Designing a small binder for a putative pre-16S rRNA nuclease

This site poses a problem of mixed chemistry. On the target, a putative pre-16S rRNA nuclease from Pseudomonadota, leucine, tyrosine and tryptophan side chains lie among glutamines, threonines and charged residues. A binder has to cover the oily groups without stranding the polar ones that it takes away from water.

Target sequence: MERYPQKYTKALKVLAFDFGTKRIGVAYGQSLTGTAQAVGVIRANDGIPDWNELEALVNNWQPDVFVVGLPFNMDDSESELLLRAQKFGKRLNGRLHKPCFGVDERLTSFEARGEMLRGESSGEVDALAARLILEAWLDGLPPLAATAD

Starting binder, a 94-residue miniprotein: SISPEVRSLAKSLVRTGDASDDLDIFNAALDKFIKDLEKIKARLESKKAKGEATASEEEQLDIVIFILDTLRAMIKNGMSKEDKMKFIKGLVRQ

The two are predicted to dock like this:
């Protein structure tokens, strides 16, 4: 899964996802300021998103690209959850026809954001995780390219 | 990358938002910011339509449209003052 666009010439609006089999956290952000906000949680059935809820978010936020968190094991090995997150990214691209990029979730630390992590299992935690994923992605995004012509 | 004019308007909104916990005061200031950006947009669109816009002015038009689209989406989706302020403060830091 690609991590960043090779080239882009205008500011990007982004929806990012913290994939889960029952719930998917969603964040919105944009490259103009490099800031992100938690914006919701989508229901999922065995990793299949509620497409009506997802499409409503896309209509509301008009993203140019998608970002999906990639839950690698700490030893760099693949997990079943990683493979399912990658498949979710392929479904986003295939159904909605927008580029989809991956973020290695090991690059985000939920423990370092103690004020956001209170040990509660809720939709707010999922949406906050999506925000951290998107913040990490925006932080590594290459600079805007000059228009070639 | 935002123009000095847009940056100055954003700074004024940040000062108002930081100075008061009153949401009515903040929302009124946000509405004024949006109206001021609409005036800038209209001016730049007119220059572009006449063939008088520089490349820099066309870029600023794209940026102003992007800001307006984002703020209107945040308002439509009921985002908090804190979320809106985060975005506006990000504009000032540009």
């Amino acid at each position: 899964m690609e991590r960043y666009p090779q080239k882009y010439t205008k500011a990007l609006k982004v929806l990012a996802f913290d994939f889960g089999t029952k719930r998917i956290g969603v964040a919105y952000g944009q490259s103009l300021t490099g800031t992100a906000q938690a914006v919701g949680v989508i229901r999922a059935n065995d990793g299949i998103p509620d497409w009506n809820e997802l499409e409503a978010l896309v209509n509301n936020w008009q993203p140019d690209v998608f970002v999906v968190g990639l839950p690698f094991n700490m030893d760099d090995s693949e997990s079943e959850l990683l493979l399912r997150a990658q498949k979710f990214g392929k479904r986003l691209n295939g159904r909605l026809h927008k580029p989809c990029f991956g973020v290695d979730e090991r690059l985000t630390s939920f423990e370092a954001r103690g004020e956001m992590l209170r040990g509660e299992s809720s939709g707010e935690v999922d949406a906050l995780a999506a925000r951290l994923i998107l913040e990490a992605w925006l932080d590594g995004l290459p600079p805007l390219a000059a228009t070639a012509d | 990358s935002i123009s000095p004019e847009v940056r100055s308007l954003a700074k004024s909104l940040v000062r108002t938002g930081d100075a008061s916990d009153d949401l009515d005061i903040f929302n009124a200031a946000l509405d004024k910011f949006i109206k001021d950006l609409e005036k800038i947009k209209a001016r730049l669109e007119s220059k572009k339509a006449k063939g008088e816009a520089t490349a820099s002015e066309e870029e600023q038009l794209d940026i102003v449209i992007f800001i307006l689209d984002t703020l209107r989406a945040m308002i439509k989706n009921g985002m908090s003052k804190e979320d809106k302020m985060k975005f506006i403060k990000g504009l000032v830091r540009q």

Every structure and every effect on binding described here comes from computation, not experiment.

The binder meets the target with helix 3, helix 4 and the loop between them. Each step makes one or two mutations in the parent, the best design so far. Mutated positions always belong to the binder, and target residues are identified as such.

Q: What does Leu91Ala, in helix 4, do to the starting design?

A: Predicted affinity decreases sharply. Leu91 rests against the target's Leu32 and Thr33, and with alanine the binder cannot be placed reliably on the target. A methyl group is probably too short to cover this partly nonpolar patch. The starting design remains the parent.

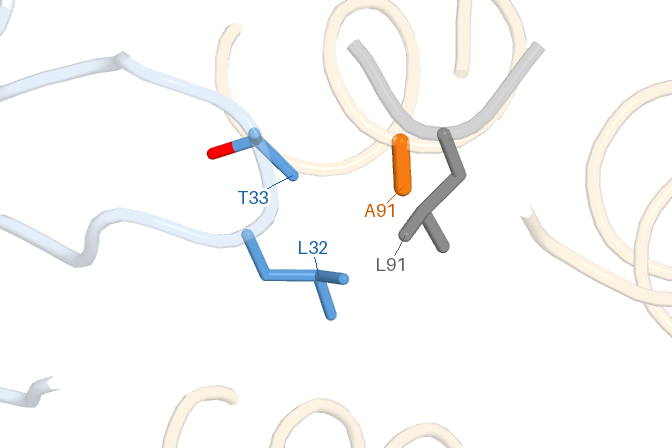
Leu91Ala beside target Leu32 and Thr33, with the old side chain in gray, the new one in orange and target residues in blue. Only one of the repeated predictions is pictured each time, with dashes for its possible hydrogen bonds; only those that persist from model to model count as bonds in the text.

Q: How does the binder fare with Phe87Ala in helix 4 and Gln94Ala at the C-terminus?

A: It is a far poorer predicted binder. In the parent, Phe87 lies against target Gln30 and Thr33, while Gln94 hydrogen-bonds to the backbone of target Leu32. The alanines remove both a broad ring and a polar group, and no dependable complex emerges. Either loss could be responsible, and neither mutation is kept.

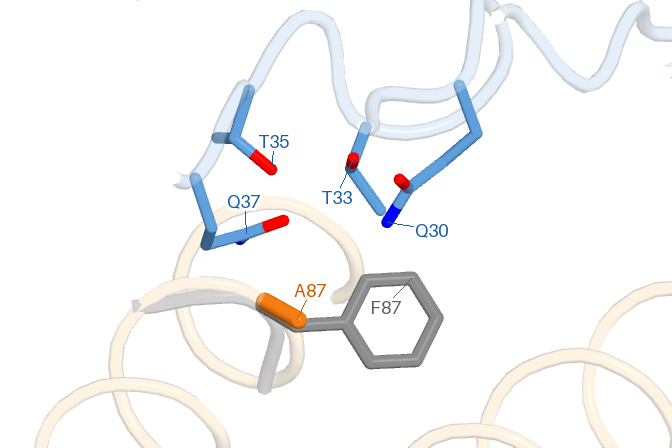
Phe87Ala near target Gln30, Thr33, Thr35 and Gln37.

Q: What follows when Asn77Glu, in helix 3, is combined with Leu91Ala?

A: The pair ranks far worse and is discarded. Asn77 hydrogen-bonds to target Asn60 and touches Trp61 next to it, but the variant's binding mode is too uncertain to show what glutamate does there. Since Leu91Ala alone has a similar effect, this step says little about position 77.

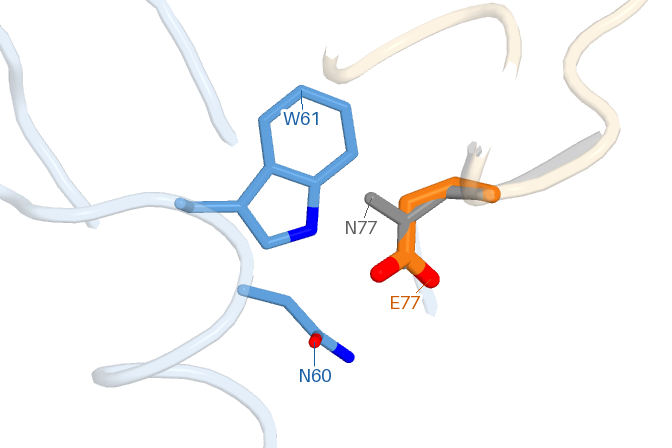
Asn77Glu near target Asn60 and Trp61, with the variant laid onto the parent's pose.

Q: What is the effect of Glu59Arg in helix 3 together with Arg93Lys in helix 4?

A: Predicted affinity increases, and this variant becomes the parent. Position 59 has no persistent partner on the target before or after, and Lys93 gives up the faint contact that Arg93 makes with target Thr35. The contacts therefore do not explain the gain. A more positive overall charge might contribute, but neither mutation can be credited alone.

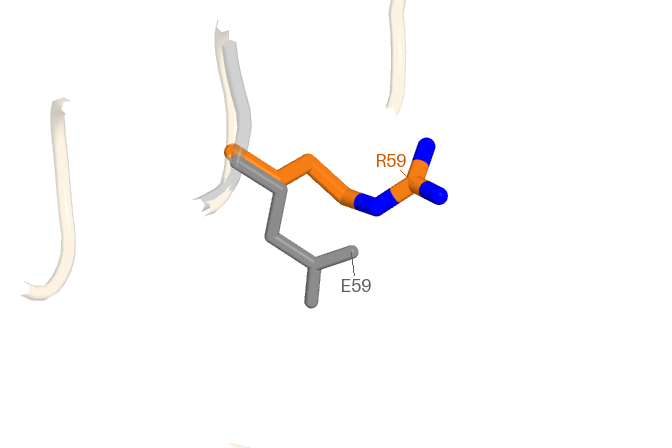
Glu59Arg, with no target residue close enough to be drawn.

Q: What happens with Met79Tyr in the loop and Lys86Phe in helix 4?

A: Together they are predicted to weaken binding greatly. Met79 nestles against target Val39 and Trp61. Lys86 runs along target Thr35, hydrogen-bonds to the backbone of Ala36 and forms a salt bridge with Glu135, although the target's positive Arg131 is close by.

The variant sits differently, with Tyr79 on target Leu32 and Phe86 against target Asn60, Trp61 and Gln62. Phenylalanine cannot make the lysine's polar bonds, and tyrosine may fit the loop poorly, so either could prompt the move. The parent stays.

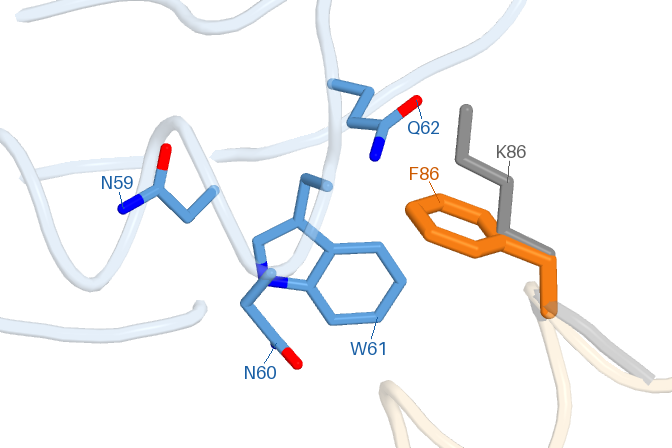
Lys86Phe near target Asn59, Asn60, Trp61 and Gln62, with the old binder laid onto the new pose.

Q: How does Met79Gln compare with the parent?

A: Predicted affinity is much higher. Glutamine gives up methionine's contact with target Val39 but still touches Trp61, and it now hydrogen-bonds to the target's Gln37 and Ala38 backbone. It has about the reach of methionine, with an amide tip that probably suits the polar groups of this strand better.

Elsewhere, binder Asp69 gains a salt bridge with target Lys13, and Ala73 replaces Asn77 as the partner of target Asn60, bonding through the backbone. These shifts may share in the gain. Gln79 is carried forward.

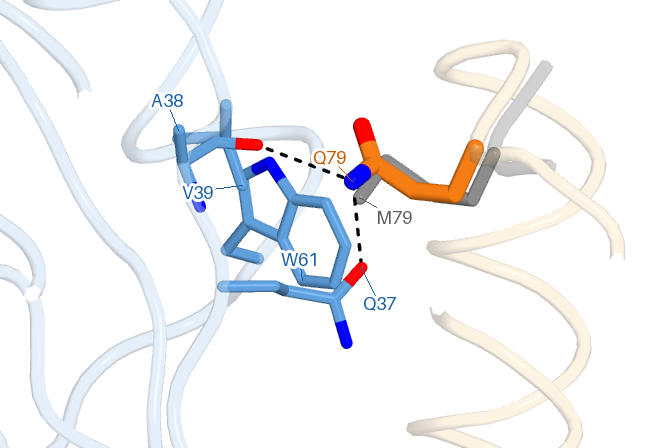
Met79Gln among target Gln37, Ala38, Val39 and Trp61.

Q: What comes of Phe87Leu?

A: Predicted affinity falls steeply. Where phenylalanine sits firmly against target Gln30 and Thr33, leucine only grazes them and nearby Thr35. Both side chains are hydrophobic, so the position seems to need the reach and flat face of the ring, in keeping with the earlier variant containing Ala87. Phe87 is retained.

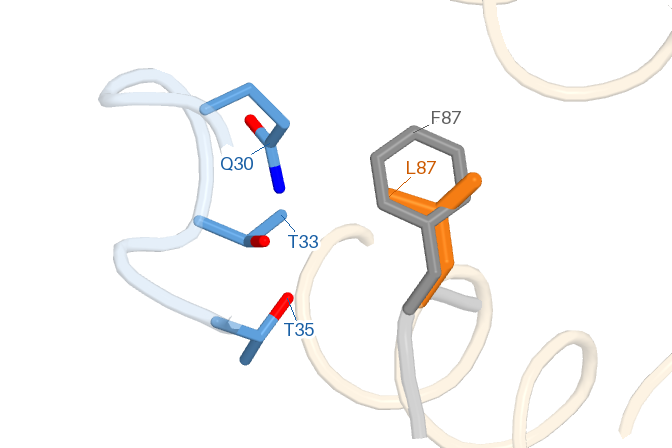
Phe87Leu beside target Gln30, Thr33 and Thr35.

Q: Where do Phe66Thr, in helix 3, and Gln79Met leave the design?

A: It ranks about the same, so the parent is unchanged. Phe66 spreads over target Ala11, Leu12, Lys13, Gln30 and Leu32, whereas threonine reaches only Ala11. Met79 regains target Val39 but cannot make glutamine's hydrogen bonds. Binder Ile63 now meets target Leu32, while the salt bridge from binder Asp62 to target Lys10 gives way to looser contact and a bond to the target's Ala11 backbone.

Because glutamine alone far outranks methionine at 79, the tie suggests that the smaller residue at 66 offsets a loss in the loop.

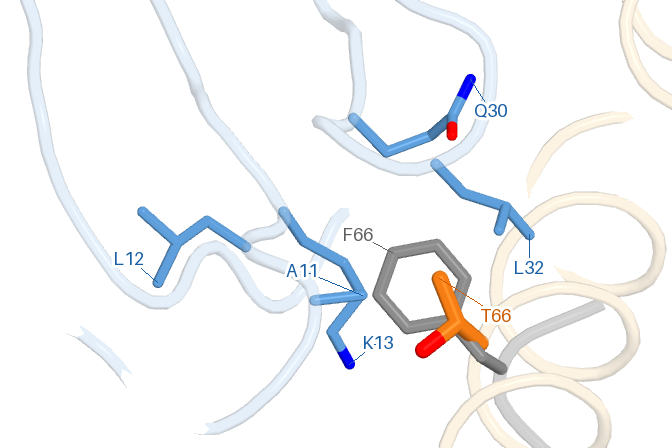
Phe66Thr near target Ala11, Leu12, Lys13, Gln30 and Leu32.

Q: What does Gln79Tyr do?

A: It makes a much poorer predicted binder, with no well-defined place on the target, and is dropped. Tyrosine's rigid ring probably cannot fit beside target Trp61 and also reproduce the amide's bonds to Gln37 and Ala38. Both variants containing Tyr79 fare badly, which points to a need for a slender, flexible side chain.

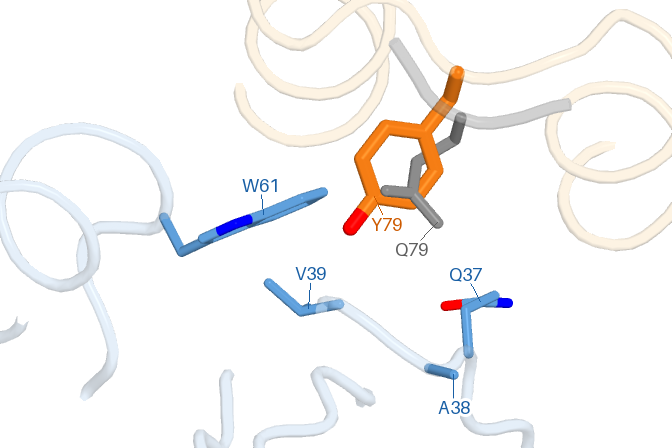
Gln79Tyr among target Gln37, Ala38, Val39 and Trp61.

Q: How do Ala73Ile, in helix 3, and Lys86Arg perform together?

A: The variant ranks much worse and is set aside. Ile73 still touches target Trp61 but loses alanine's contact and backbone bond with Asn60. Arg86 stays near the like charge of target Arg131 while losing lysine's bonds to Ala36 and Glu135, so keeping the charge does not keep the geometry.

The binder also loses its salt bridges to target Lys10 and Lys13, and the hydrogen bond from its Thr70 to target Tyr28. Added bulk at either position may be unseating helix 3.

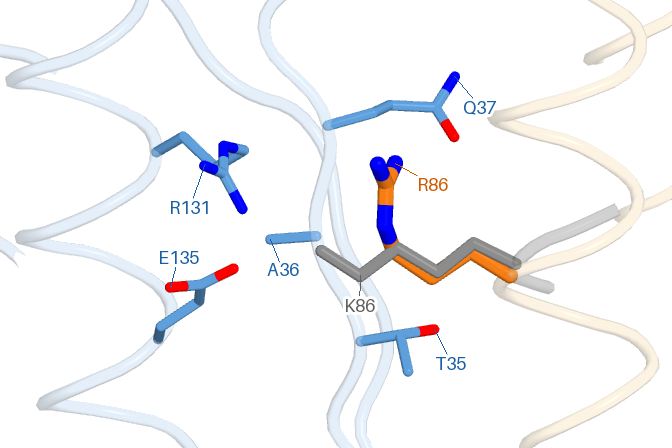
Lys86Arg near target Thr35, Ala36, Gln37, Arg131 and Glu135.

Q: What is the result of Asp62Gln with Asp69Glu, both in helix 3?

A: Predicted affinity is far lower, and neither is adopted. Neutral Gln62 loses aspartate's salt bridge to target Lys10 and finds no lasting substitute, while Glu69 keeps the bridge to target Lys13. Removing a negative charge near these lysines is a plausible cause, but the longer glutamate could also be costly.

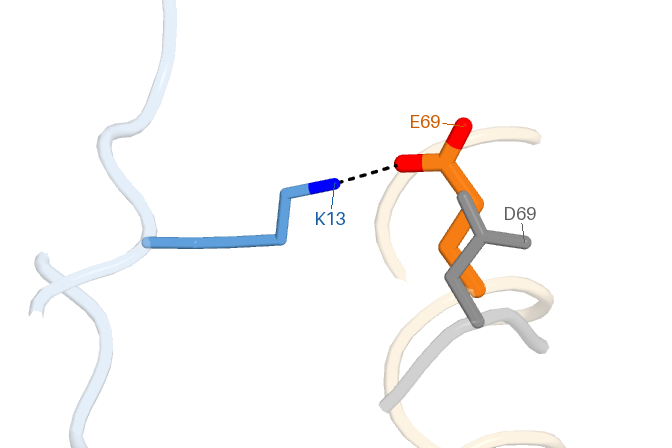
Asp69Glu beside target Lys13.

Q: How does Asp83Leu, in helix 4, affect the design?

A: It is predicted to weaken binding, though less drastically. Both side chains lie against target Gln37, so the immediate contact does not explain the result. Further away, binder Thr70 loses its hold on target Tyr28, and Ala73 loses its backbone bond to target Asn60. Leucine may shift the binder a little, or suit a polar neighbor less well. Asp83 stays.

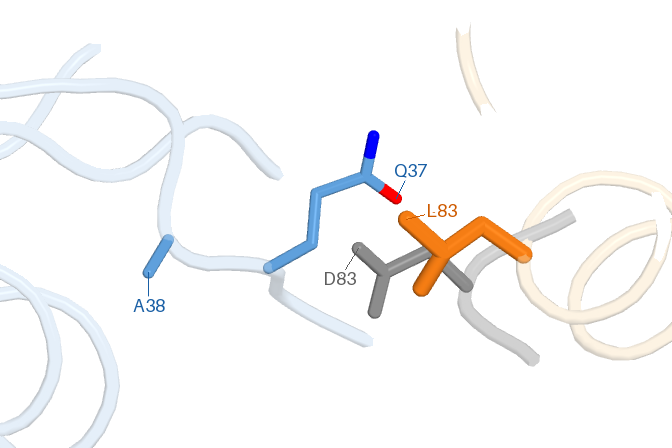
Asp83Leu near target Gln37 and Ala38.

Q: What about Ile67Asp, in helix 3?

A: Predicted affinity decreases greatly. Ile67 leans on target Leu32, and with aspartate no trustworthy arrangement of the two proteins is found. Burying a carboxylate against leucine would cost it its water with nothing in return, and aspartate may also destabilize the helix. Ile67 is kept.

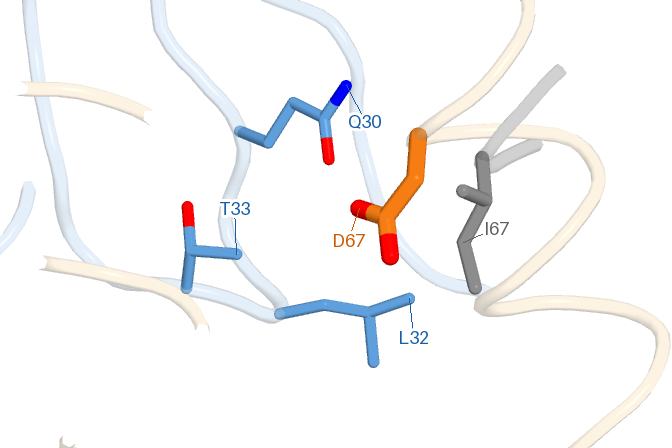
Ile67Asp near target Gln30, Leu32 and Thr33.

Q: How does Phe66Val compare with the parent?

A: It is a better predicted binder and becomes the new parent. Of the ring's broad footprint, valine keeps only target Gln30. However, binder Ile63 now reaches target Leu32, as it does with Thr66, and binder Ala55 meets target Asp149. A smaller side chain probably lets helix 3 settle more snugly.

Asp62 still touches target Lys10 but no longer forms the salt bridge, so that bond is dispensable in this setting.

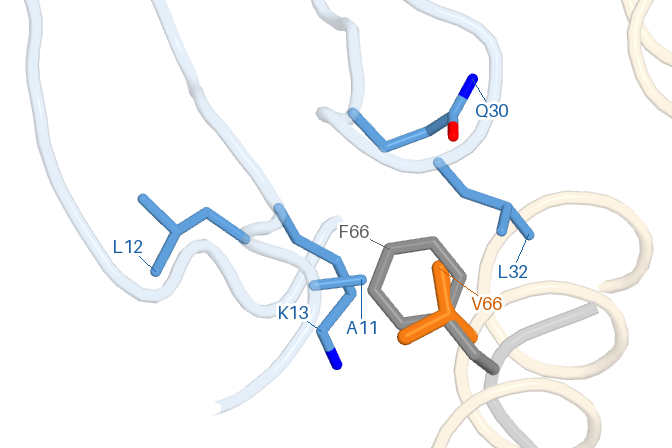
Phe66Val near target Ala11, Leu12, Lys13, Gln30 and Leu32.

Q: What do Ala73Trp and Asp83Tyr do in combination?

A: They rank far worse and are not kept. Trp73 stretches across target Gln37, Ala38, Val39 and Trp61 but leaves Asn60. Tyr83 loses target Gln37 and merely brushes Arg131. Meanwhile, binder Met74 comes off target Trp61 and Ile67 comes off target Leu32. The large rings appear to gain surface at the expense of existing contacts, though their separate effects are unknown.

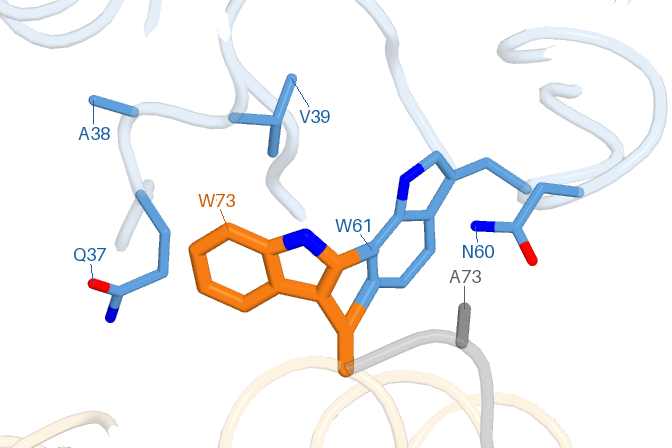
Ala73Trp among target Gln37, Ala38, Val39, Asn60 and Trp61.

Q: What happens with Ile67Leu and Phe87Lys?

A: Predicted affinity is much lower, and the binder's position becomes uncertain. Ile67 covers target Leu32 in the parent, and Phe87 covers target Gln30 and Thr33. Replacing the ring with a charged chain is the likelier cause, since even leucine at 87 fares badly, but Leu67 is not tested alone. The parent stands.

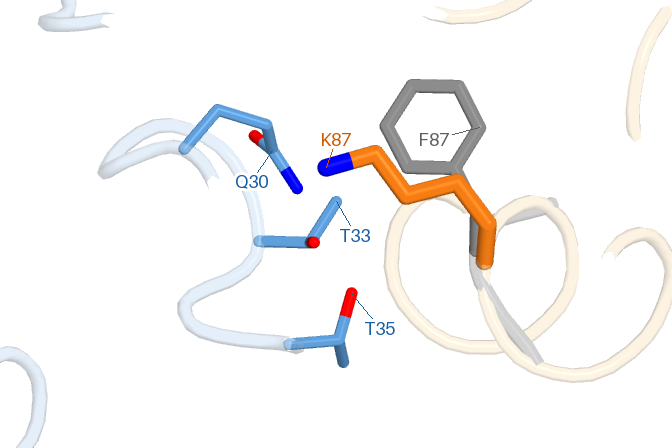
Phe87Lys near target Gln30, Thr33 and Thr35, with the variant laid onto the parent's pose.

The best design overall carries Glu59Arg, Phe66Val, Met79Gln and Arg93Lys, and it ranks far better than the start. Its interface is predicted with confidence and includes a salt bridge from Arg59 to target Asp149, which is not seen when that arginine first appears.

Final sequence: SISPEVRSLAKSLVRTGDASDDLDIFNAALDKFIKDLEKIKARLESKKAKGEATASEERQLDIVIVILDTLRAMIKNGQSKEDKMKFIKGLVKQ

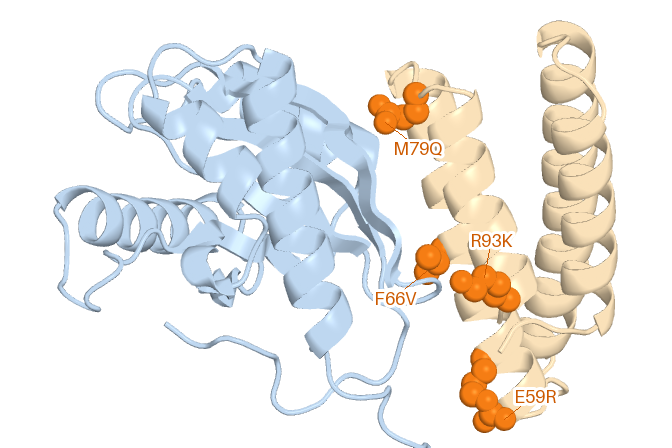
The whole final complex, with the target in pale blue, the binder in pale orange and side chains that differ from the start as orange spheres.

For this target, the predictions favor hydrophobic cover around its Gln30, Leu32 and Thr33, supplied by the binder's Phe87, Leu91 and Ile67, with Ile63 alongside. They prefer compact valine to phenylalanine at binder position 66. At 79 they favor glutamine, which can lie against target Trp61 while hydrogen-bonding to the neighboring strand, and at 83 they prefer aspartate to leucine.

Less certainly, because the evidence comes from paired mutations, they favor a small residue at 73, lysine at 86 facing target Glu135, and aspartates at 62 and 69 near the target's lysines. The changes to avoid are shrinking the side chains at 87 or 91, placing a negative charge against target Leu32, and crowding position 79, and probably 73, with a large ring.